# Fitting a minibinder to an IrrE N-terminal-like domain

How can a small protein cover nonpolar side chains while also satisfying the backbone groups and carboxylates beside them? That was the problem posed by this site on an IrrE N-terminal-like domain-containing protein from Gammaproteobacteria, where a loop rich in hydrophobic residues lay among acidic ones. Every structure and outcome here was computed, and none was measured.

Target sequence: MNTVEPSVTRCEELGLSALRALYEPLGLQVVEVAAGENIPGSYWGECEAGLIGNRLYLRGDTPVHSALHEGCHWLCADQGRRAQLHTDAGGDDIEENAVCYLQCLLAERIAGYSRARCFADMDAWGYHFMLGSAQAWFGQDAEDAIARLRQIAPQFLD

Starting binder, 66 residues: PRHRYIYMPDTVEEIEEYFASKARRLEEEYEESGGEMTVEEFIERLEKIIEMFIRALKVFEEYKAQ

Structure prediction before any mutation:
């Protein structure tokens, strides 16, 4: 019996070109994975984005929030760390709050998407913020995330 | 199994410490402000922290009731 995924925005709804337009000018290559194929580097779930080195692997059913989250891990890493990045459930939670904040910022830069849709998708997916929603966290409880993001990727705050 | 990013603390005590830490940081900021932060501003910001704490407790209770 297949696990039913939450109803969230998928990359195929926007087209992968929307994700390429965000990421490729920044140096992150978007690689399309055909329907039915395993996503390289996708550790947590069958449809979640995979990150290996400077390549972000996306399939049509990949949630946009997942493509943002994993790509934002790449954006928050320095050059040396990027070459060694892998999506890994057990190994690397550093900078998670800054990554979550950045994904909400960049959601506005994706054609057909928005920060409001990203908040809804994060809640539906089960991020489970303590104030009850991603929107409340982003607006009221993100000062530490912003401080960390200013240290590691300040270009996105200015 | 799906990957989920969970920011919900495991216990009420963790929520208490999270907001107590915010309140302590605010008190330090007020003391170090040299008068730039008025008492009124301090009280308003402390009331906001208390409001967030109460909201977090309500959300936590709803989450644990699932």
């Amino acid at each position: 019996m297949n696990t039913v995924e939450p109803s969230v925005t998928r990359c195929e709804e926007l087209g992968l070109s929307a994700l390429r337009a965000l990421y490729e000018p920044l140096g992150l290559q978007v690689v399309e994975v055909a329907a039915g194929e395993n996503i390289p580097g996708s550790y947590w779930g069958e449809c979640e984005a995979g990150l290996i080195g400077n390549r972000l692997y996306l399939r049509g059913d990949t949630p946009v929030h997942s493509a943002l989250h994993e790509g934002c891990h790449w954006l928050c890493a320095d050059q040396g760390r990027r070459a060694q990045l892998h999506t890994d459930a057990g190994g690397d939670d550093i900078e998670e709050n800054a990554v979550c904040y950045l994904q909400c910022l960049l959601a506005e830069r994706i054609a057909g998407y928005s920060r409001a849709r990203c908040f809804a998708d994060m809640d539906a997916w089960g991020y489970h913020f303590m104030l009850g929603s991603a929107q409340a966290w982003f607006g009221q409880d993100a000062e530490d995330a912003i401080a960390r993001l200013r240290q590691i990727a300040p270009q996105f705050l200015d | 199994p799906r990957h989920r990013y969970i920011y919900m603390p495991d216990t009420v005590e963790e929520i208490e410490e999270y907001f107590a830490s915010k309140a302590r940081r605010l008190e330090e900021e007020y003391e170090e402000s040299g008068g730039e932060m008025t008492v009124e501003e301090f009280i308003e910001r402390l009331e906001k922290i208390i409001e967030m704490f109460i909201r977090a407790l309500k959300v936590f209770e709803e989450y644990k009731a699932q």

The binder met the target with an N-terminal loop and two helices. Each mutant was made from the best design so far, the incumbent, and compared with it.

## 1. V59N

The bottom line on V59N was improved predicted binding. In the binder's second helix, Val59 had rested against target Met130 and Gly132. Asn59 instead hydrogen-bonded to the backbone of target Met130 and Leu131, suggesting that an amide suited this loop's exposed peptide groups. The mutation was carried forward.

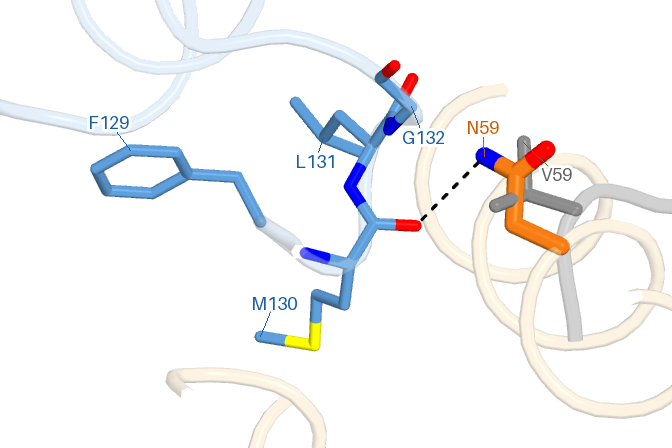
V59N, with the old side chain gray, the new one orange, and target Phe129, Met130, Leu131 and Gly132 blue. Each close-up shows one of several predicted models, with close polar atoms joined by dashes; the text counts only contacts that most of the models share.

## 2. P1I+I6F+Y7M+Y63H

This mutant entered as a predicted regression from the incumbent. All four positions kept their partners, with binder Met7 lying against target Cys100, Tyr127 and Phe129 as tyrosine had. Losing that ring may have loosened the fit, but the contacts did not explain the decline.

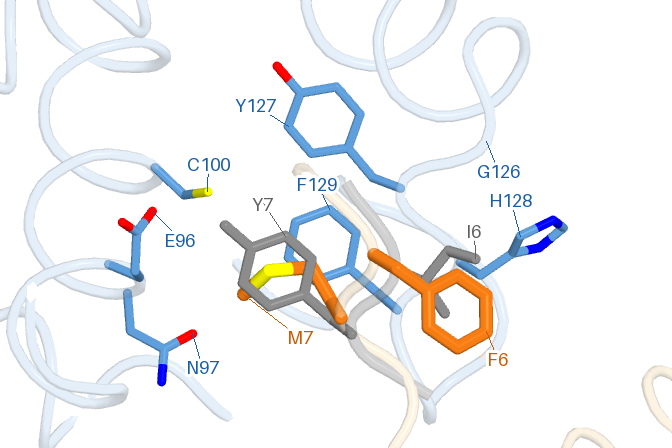
Y7M and I6F near target Cys100, Tyr127, His128 and Phe129.

## 3. Y7F+V39E

The affinity of Y7F+V39E was estimated to be close to that of the incumbent, which stayed. Binder Phe7 preserved the tyrosine's contacts and added target Asn97, so the hydroxyl appeared dispensable. Position 39, in the second helix, had no lasting contact before or after.

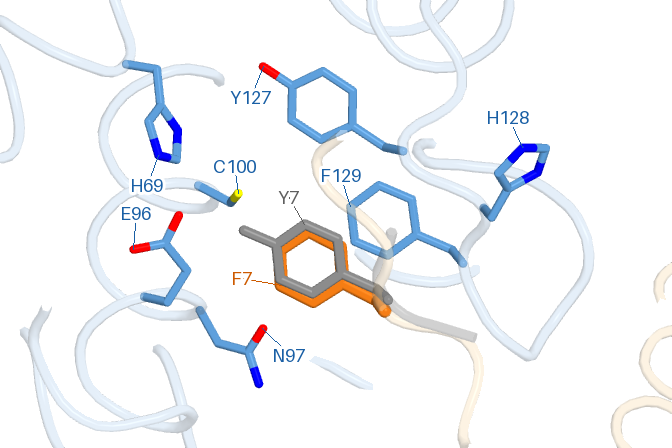
Y7F among target Asn97, Cys100, Tyr127 and Phe129.

## 4. I15V+Y18H

For I15V+Y18H, the prediction came down to better binding. In the binder's first helix, Val15 reached target Met130, which Ile15 had not steadily touched, while binder Phe19 eased away from it. His18 retained the tyrosine's packing against target Met130 and Asp141 and its hydrogen bond to the latter. The smaller pair may have settled better around the methionine, and both were kept.

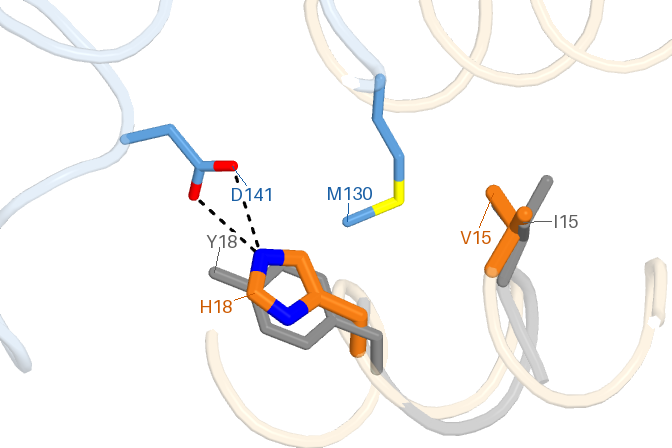
Y18H and I15V beside target Met130 and Asp141.

## 5. K22R+Y63Q

K22R+Y63Q registered as a large computed setback. Binder Arg22 kept the lysine's salt bridges to target Asp141 and Glu143 and added a hydrogen bond to the Gln140 backbone. Gln63, however, only grazed target His128, where Tyr63 had packed, and binder Tyr7 lost contacts with target Glu96, Cys100 and Tyr127. Lost aromatic packing was a plausible cause, though neither mutation was tested alone.

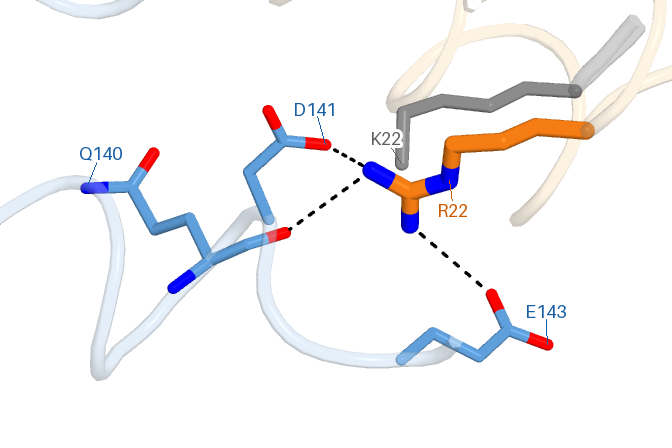
K22R with target Gln140, Asp141 and Glu143.

## 6. R4F+Y5F+F19Y+R55L

This mutant's estimated affinity was below the incumbent's. Binder Arg4, Tyr5 and Arg55 had hydrogen-bonded to the target's Thr87 backbone, Glu70 and Gln140, respectively, whereas their replacements offered only packing. Binder Tyr19 gained a hydrogen bond to target Asp141, apparently too little to compensate.

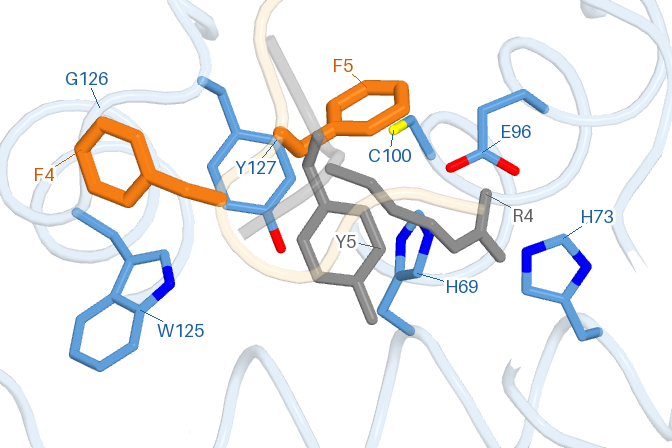
R4F and Y5F near target His69, Cys100, Trp125, Gly126 and Tyr127.

## 7. Y7F+E44A+M52Q+N59V

The net prediction was unaffected binding, so the incumbent remained. Binder Phe7 lacked the hydrogen bond that the incumbent's Tyr7 made to the target's Glu96 backbone, and Val59 traded the asparagine's backbone bonds for packing. Binder Gln52 gained a bond to the target's Gln140 backbone, while binder position 44 stayed out of contact. Gains may have offset losses, masking the cost of undoing V59N.

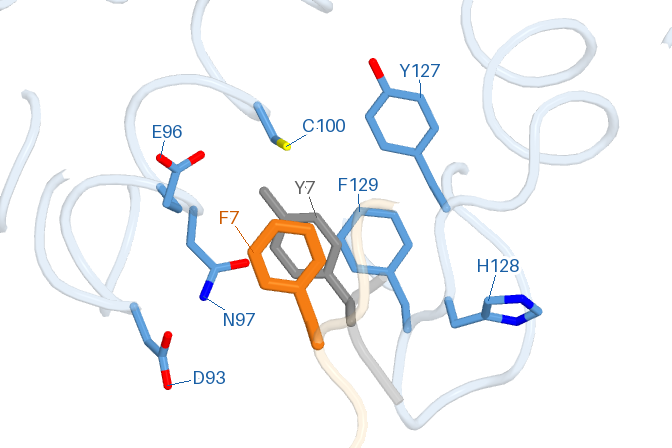
Y7F beside target Glu96, Asn97, Cys100, His128 and Phe129.

## 8. E31K

E31K came in with no predicted change from the incumbent and was not kept. Neither side chain at this first-helix position steadily touched the target, which probably explained why reversing the charge mattered so little.

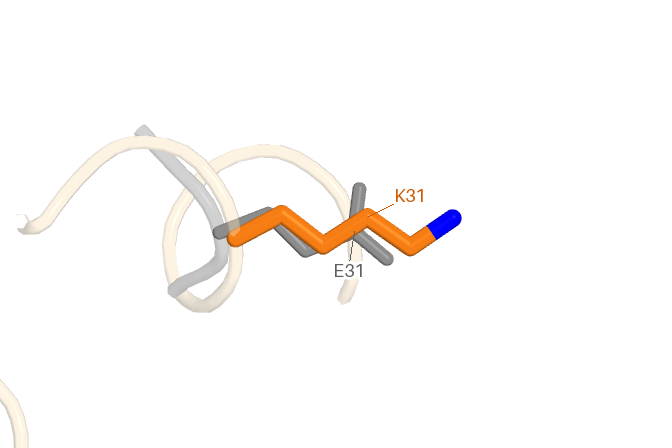
E31K, with no target residue near enough to be drawn.

## 9. V15L+A56L

The affinity of V15L+A56L was estimated to be far lower than the incumbent's. Binder Val15 and Ala56 had both touched target Met130, one from each helix, and with two leucines the binder could not be placed reliably. Crowding around the methionine was a reasonable inference, though either mutation could have been responsible.

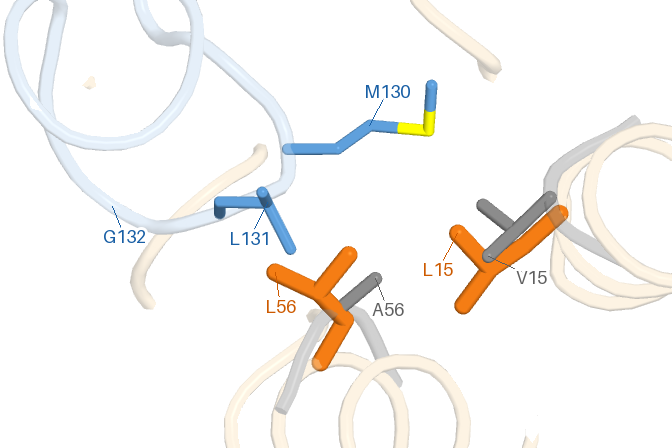
A56L and V15L laid onto the earlier design's pose, near target Met130, Leu131 and Gly132.

## 10. Y63F

The upshot of Y63F was essentially unchanged predicted binding, and the tyrosine stayed. Both rings leaned on target His128 from the end of the second helix, suggesting that the hydroxyl contributed little.

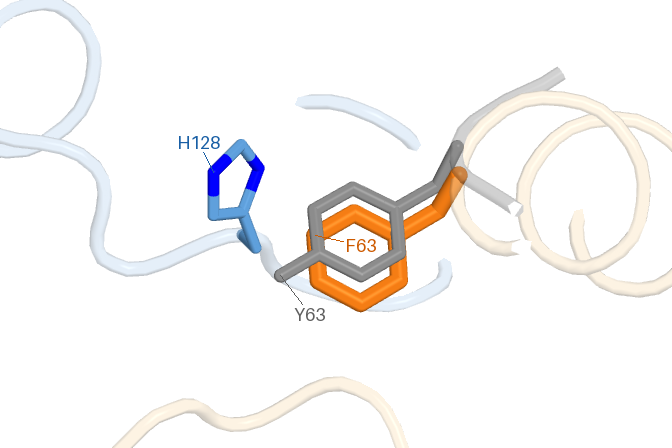
Y63F next to target His128.

## 11. F19S

F19S marked a steep predicted regression. Binder Phe19 had only brushed the target, yet with serine there, binder Val15 lost target Met130, Met8 lost its packing against target His128, and Tyr7 lost its bond to target Glu96. The ring probably supported the binder's own structure, a job that interface contacts alone would not reveal.

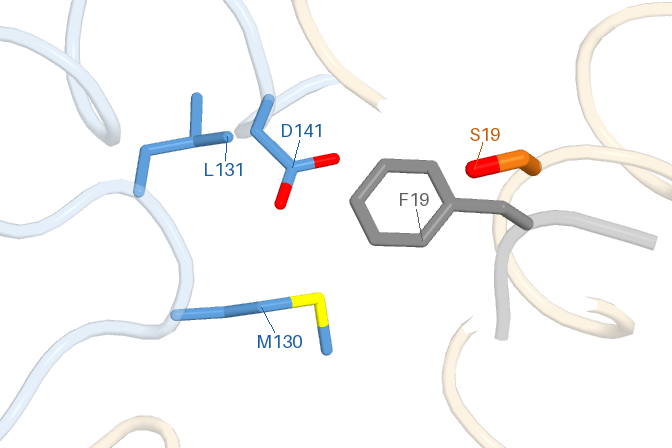
F19S near target Met130, Leu131 and Asp141.

## 12. Y7I+K22E+R25M+Y63D

Estimated affinity fell far below the incumbent's, and no trustworthy bound arrangement emerged. Binder Lys22 had formed salt bridges with target Asp141 and Glu143, and Arg25 with target Asp144. Removing both positive charges and adding carboxylates likely repelled this acidic patch, although the rings at binder positions 7 and 63 disappeared too.

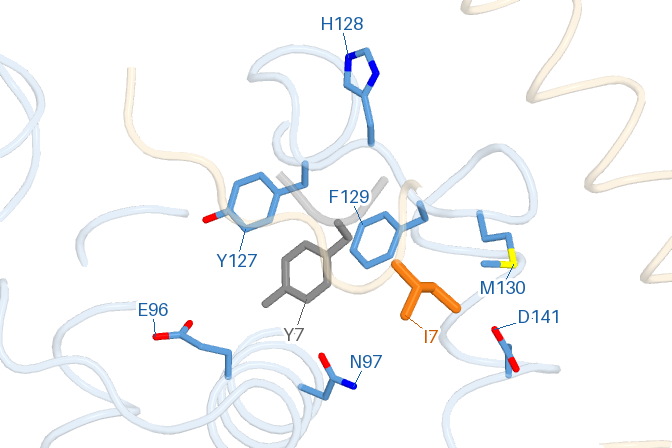
Y7I with target Glu96, Asn97, Tyr127 and Phe129.

## 13. R55Q+N59D

The bottom line on R55Q+N59D was much poorer predicted binding. Binder Gln55 still touched target Leu131 but lost the arginine's bond to target Gln140. Asp59 bonded to the target backbone at Gly132 instead of Met130 and Leu131, and the binder's loop shifted its backbone pairing from target Tyr127 to His128. Unlike asparagine, charged aspartate cannot donate a side-chain hydrogen bond, and it is costlier to bury than asparagine or valine, which may have contributed.

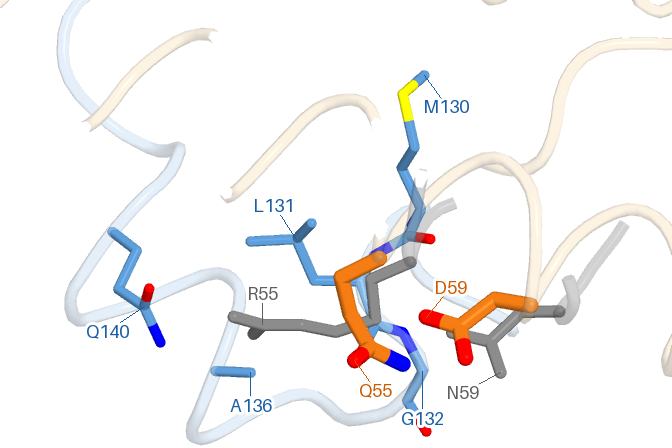
N59D and R55Q beside target Met130, Leu131, Gly132 and Gln140.

## 14. R2M+I6L

R2M+I6L entered level with the incumbent in predicted binding and was set aside. Binder position 2 exchanged glancing contacts with target Trp44 and Glu48 for one with Trp125. Leu6 sat more firmly against target His128 than isoleucine had, but neither this nor new contacts from binder Arg4 and Tyr5 brought an evident benefit.

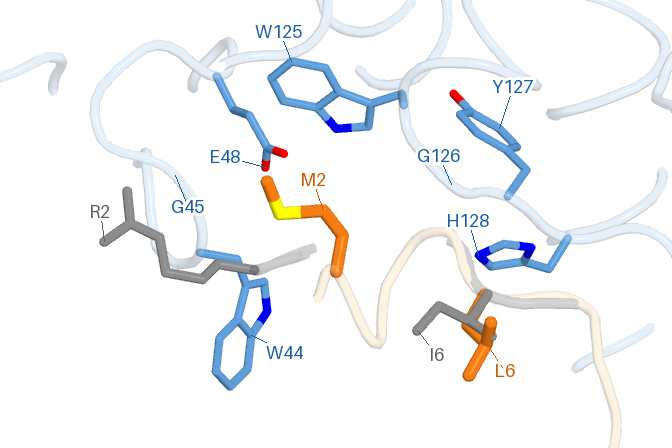
R2M and I6L near target Trp44, Glu48, Trp125 and His128.

## 15. F19K+R25Y+R55F+Y63R

This mutant's affinity was estimated to be far weaker than the incumbent's, and its placement on the target was uncertain. It removed the binder's Phe19 ring, the Arg25 salt bridge to target Asp144, the Arg55 bond to target Gln140 and the Tyr63 ring beside target His128. The F19S result made F19K a suspect, without isolating it.

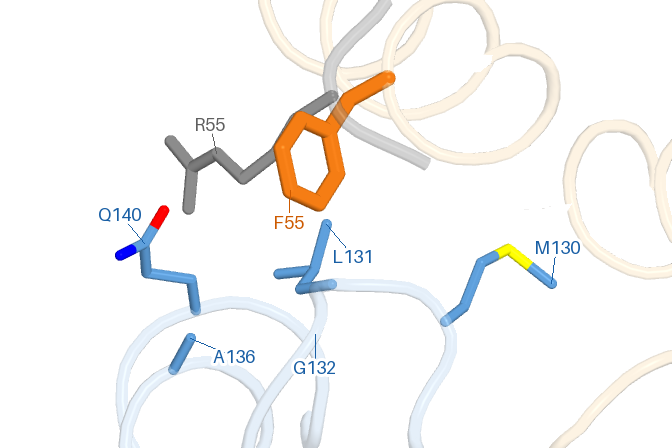
R55F with target Met130, Leu131, Ala136 and Gln140.

## 16. R2P+Y7F+M52Q+R55I

The verdict on this combination was improved predicted binding, and all four mutations were carried forward. Binder Pro2 settled against target Trp44, which arginine had only skimmed. Phe7 gave up the bond to target Glu96 but reached target Trp137. Binder Gln52 and Ile55 stayed against target Leu131 while releasing Gln140.

Elsewhere, binder Lys22 exchanged its salt bridge to target Glu143 for a bond to the Gln140 backbone, and Asn59 lost its bond to target Leu131. Better nonpolar packing may have outweighed the polar losses. Earlier mutants containing Y7F, with or without M52Q, had only tied, and no single mutation could be credited.

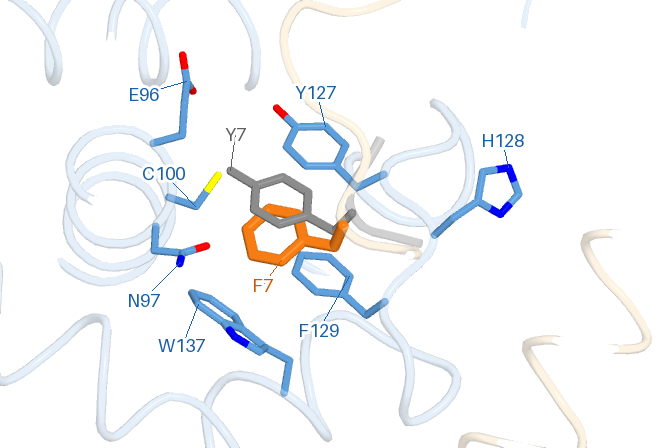
Y7F among target Asn97, Cys100, Tyr127, Phe129 and Trp137.

## 17. I55E

I55E registered no appreciable computed change, and isoleucine was retained. Binder Glu55 hardly reached target Leu131, where Ile55 had packed, and Pro2 lost its contact with target Trp44. Neither contact therefore seemed essential.

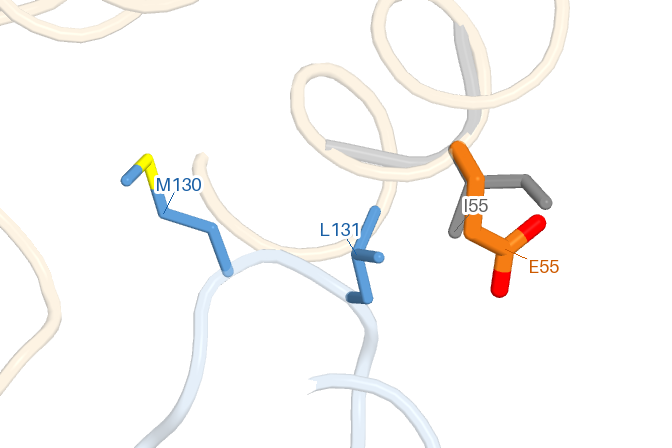
I55E beside target Met130 and Leu131.

## What this target wanted from a binder

The best design was mutant 16, which carried R2P+Y7F+I15V+Y18H+M52Q+R55I+V59N relative to the start. It was predicted to bind far better than the starting binder, with a confidently modelled interface.

Final sequence: PPHRYIFMPDTVEEVEEHFASKARRLEEEYEESGGEMTVEEFIERLEKIIEQFIIALKNFEEYKAQ

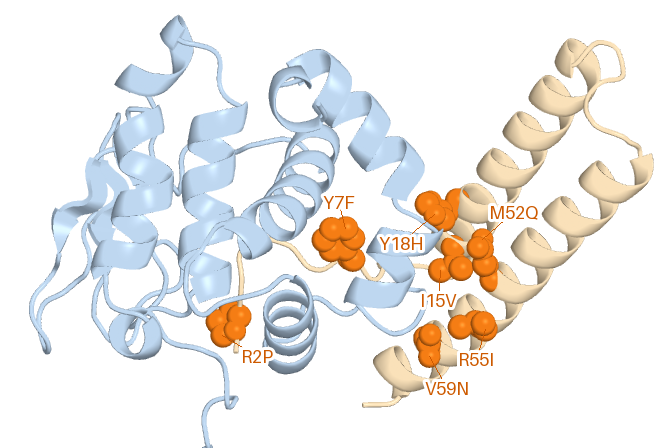
The whole final complex, with the target pale blue, the binder pale orange and side chains that differ from the start as orange spheres.

The predictions favored a close fit around target Met130, supplied by binder Met8, Pro9, Val15, His18 and Ala56, with a neutral amide at position 59 bonding to its backbone. Binder residues 7 and 8 paired with the backbone of target Tyr127 and His128. Aromatic rings suited binder position 7, against target Cys100 and Phe129, and position 63, against target His128, with the hydroxyl apparently optional at both. Positive side chains at binder positions 22 and 25 matched target Asp141 and Asp144, while positions 52 and 55 covered target Leu131 and tolerated more variety.

The predictions disfavored replacing binder Phe19 with serine, however peripheral it looked. On the less direct evidence of combined mutations, they also argued against enlarging positions 15 and 56 together, placing aspartate at 59, removing the rings at 7 and 63, or giving up the positive charges facing the acidic patch.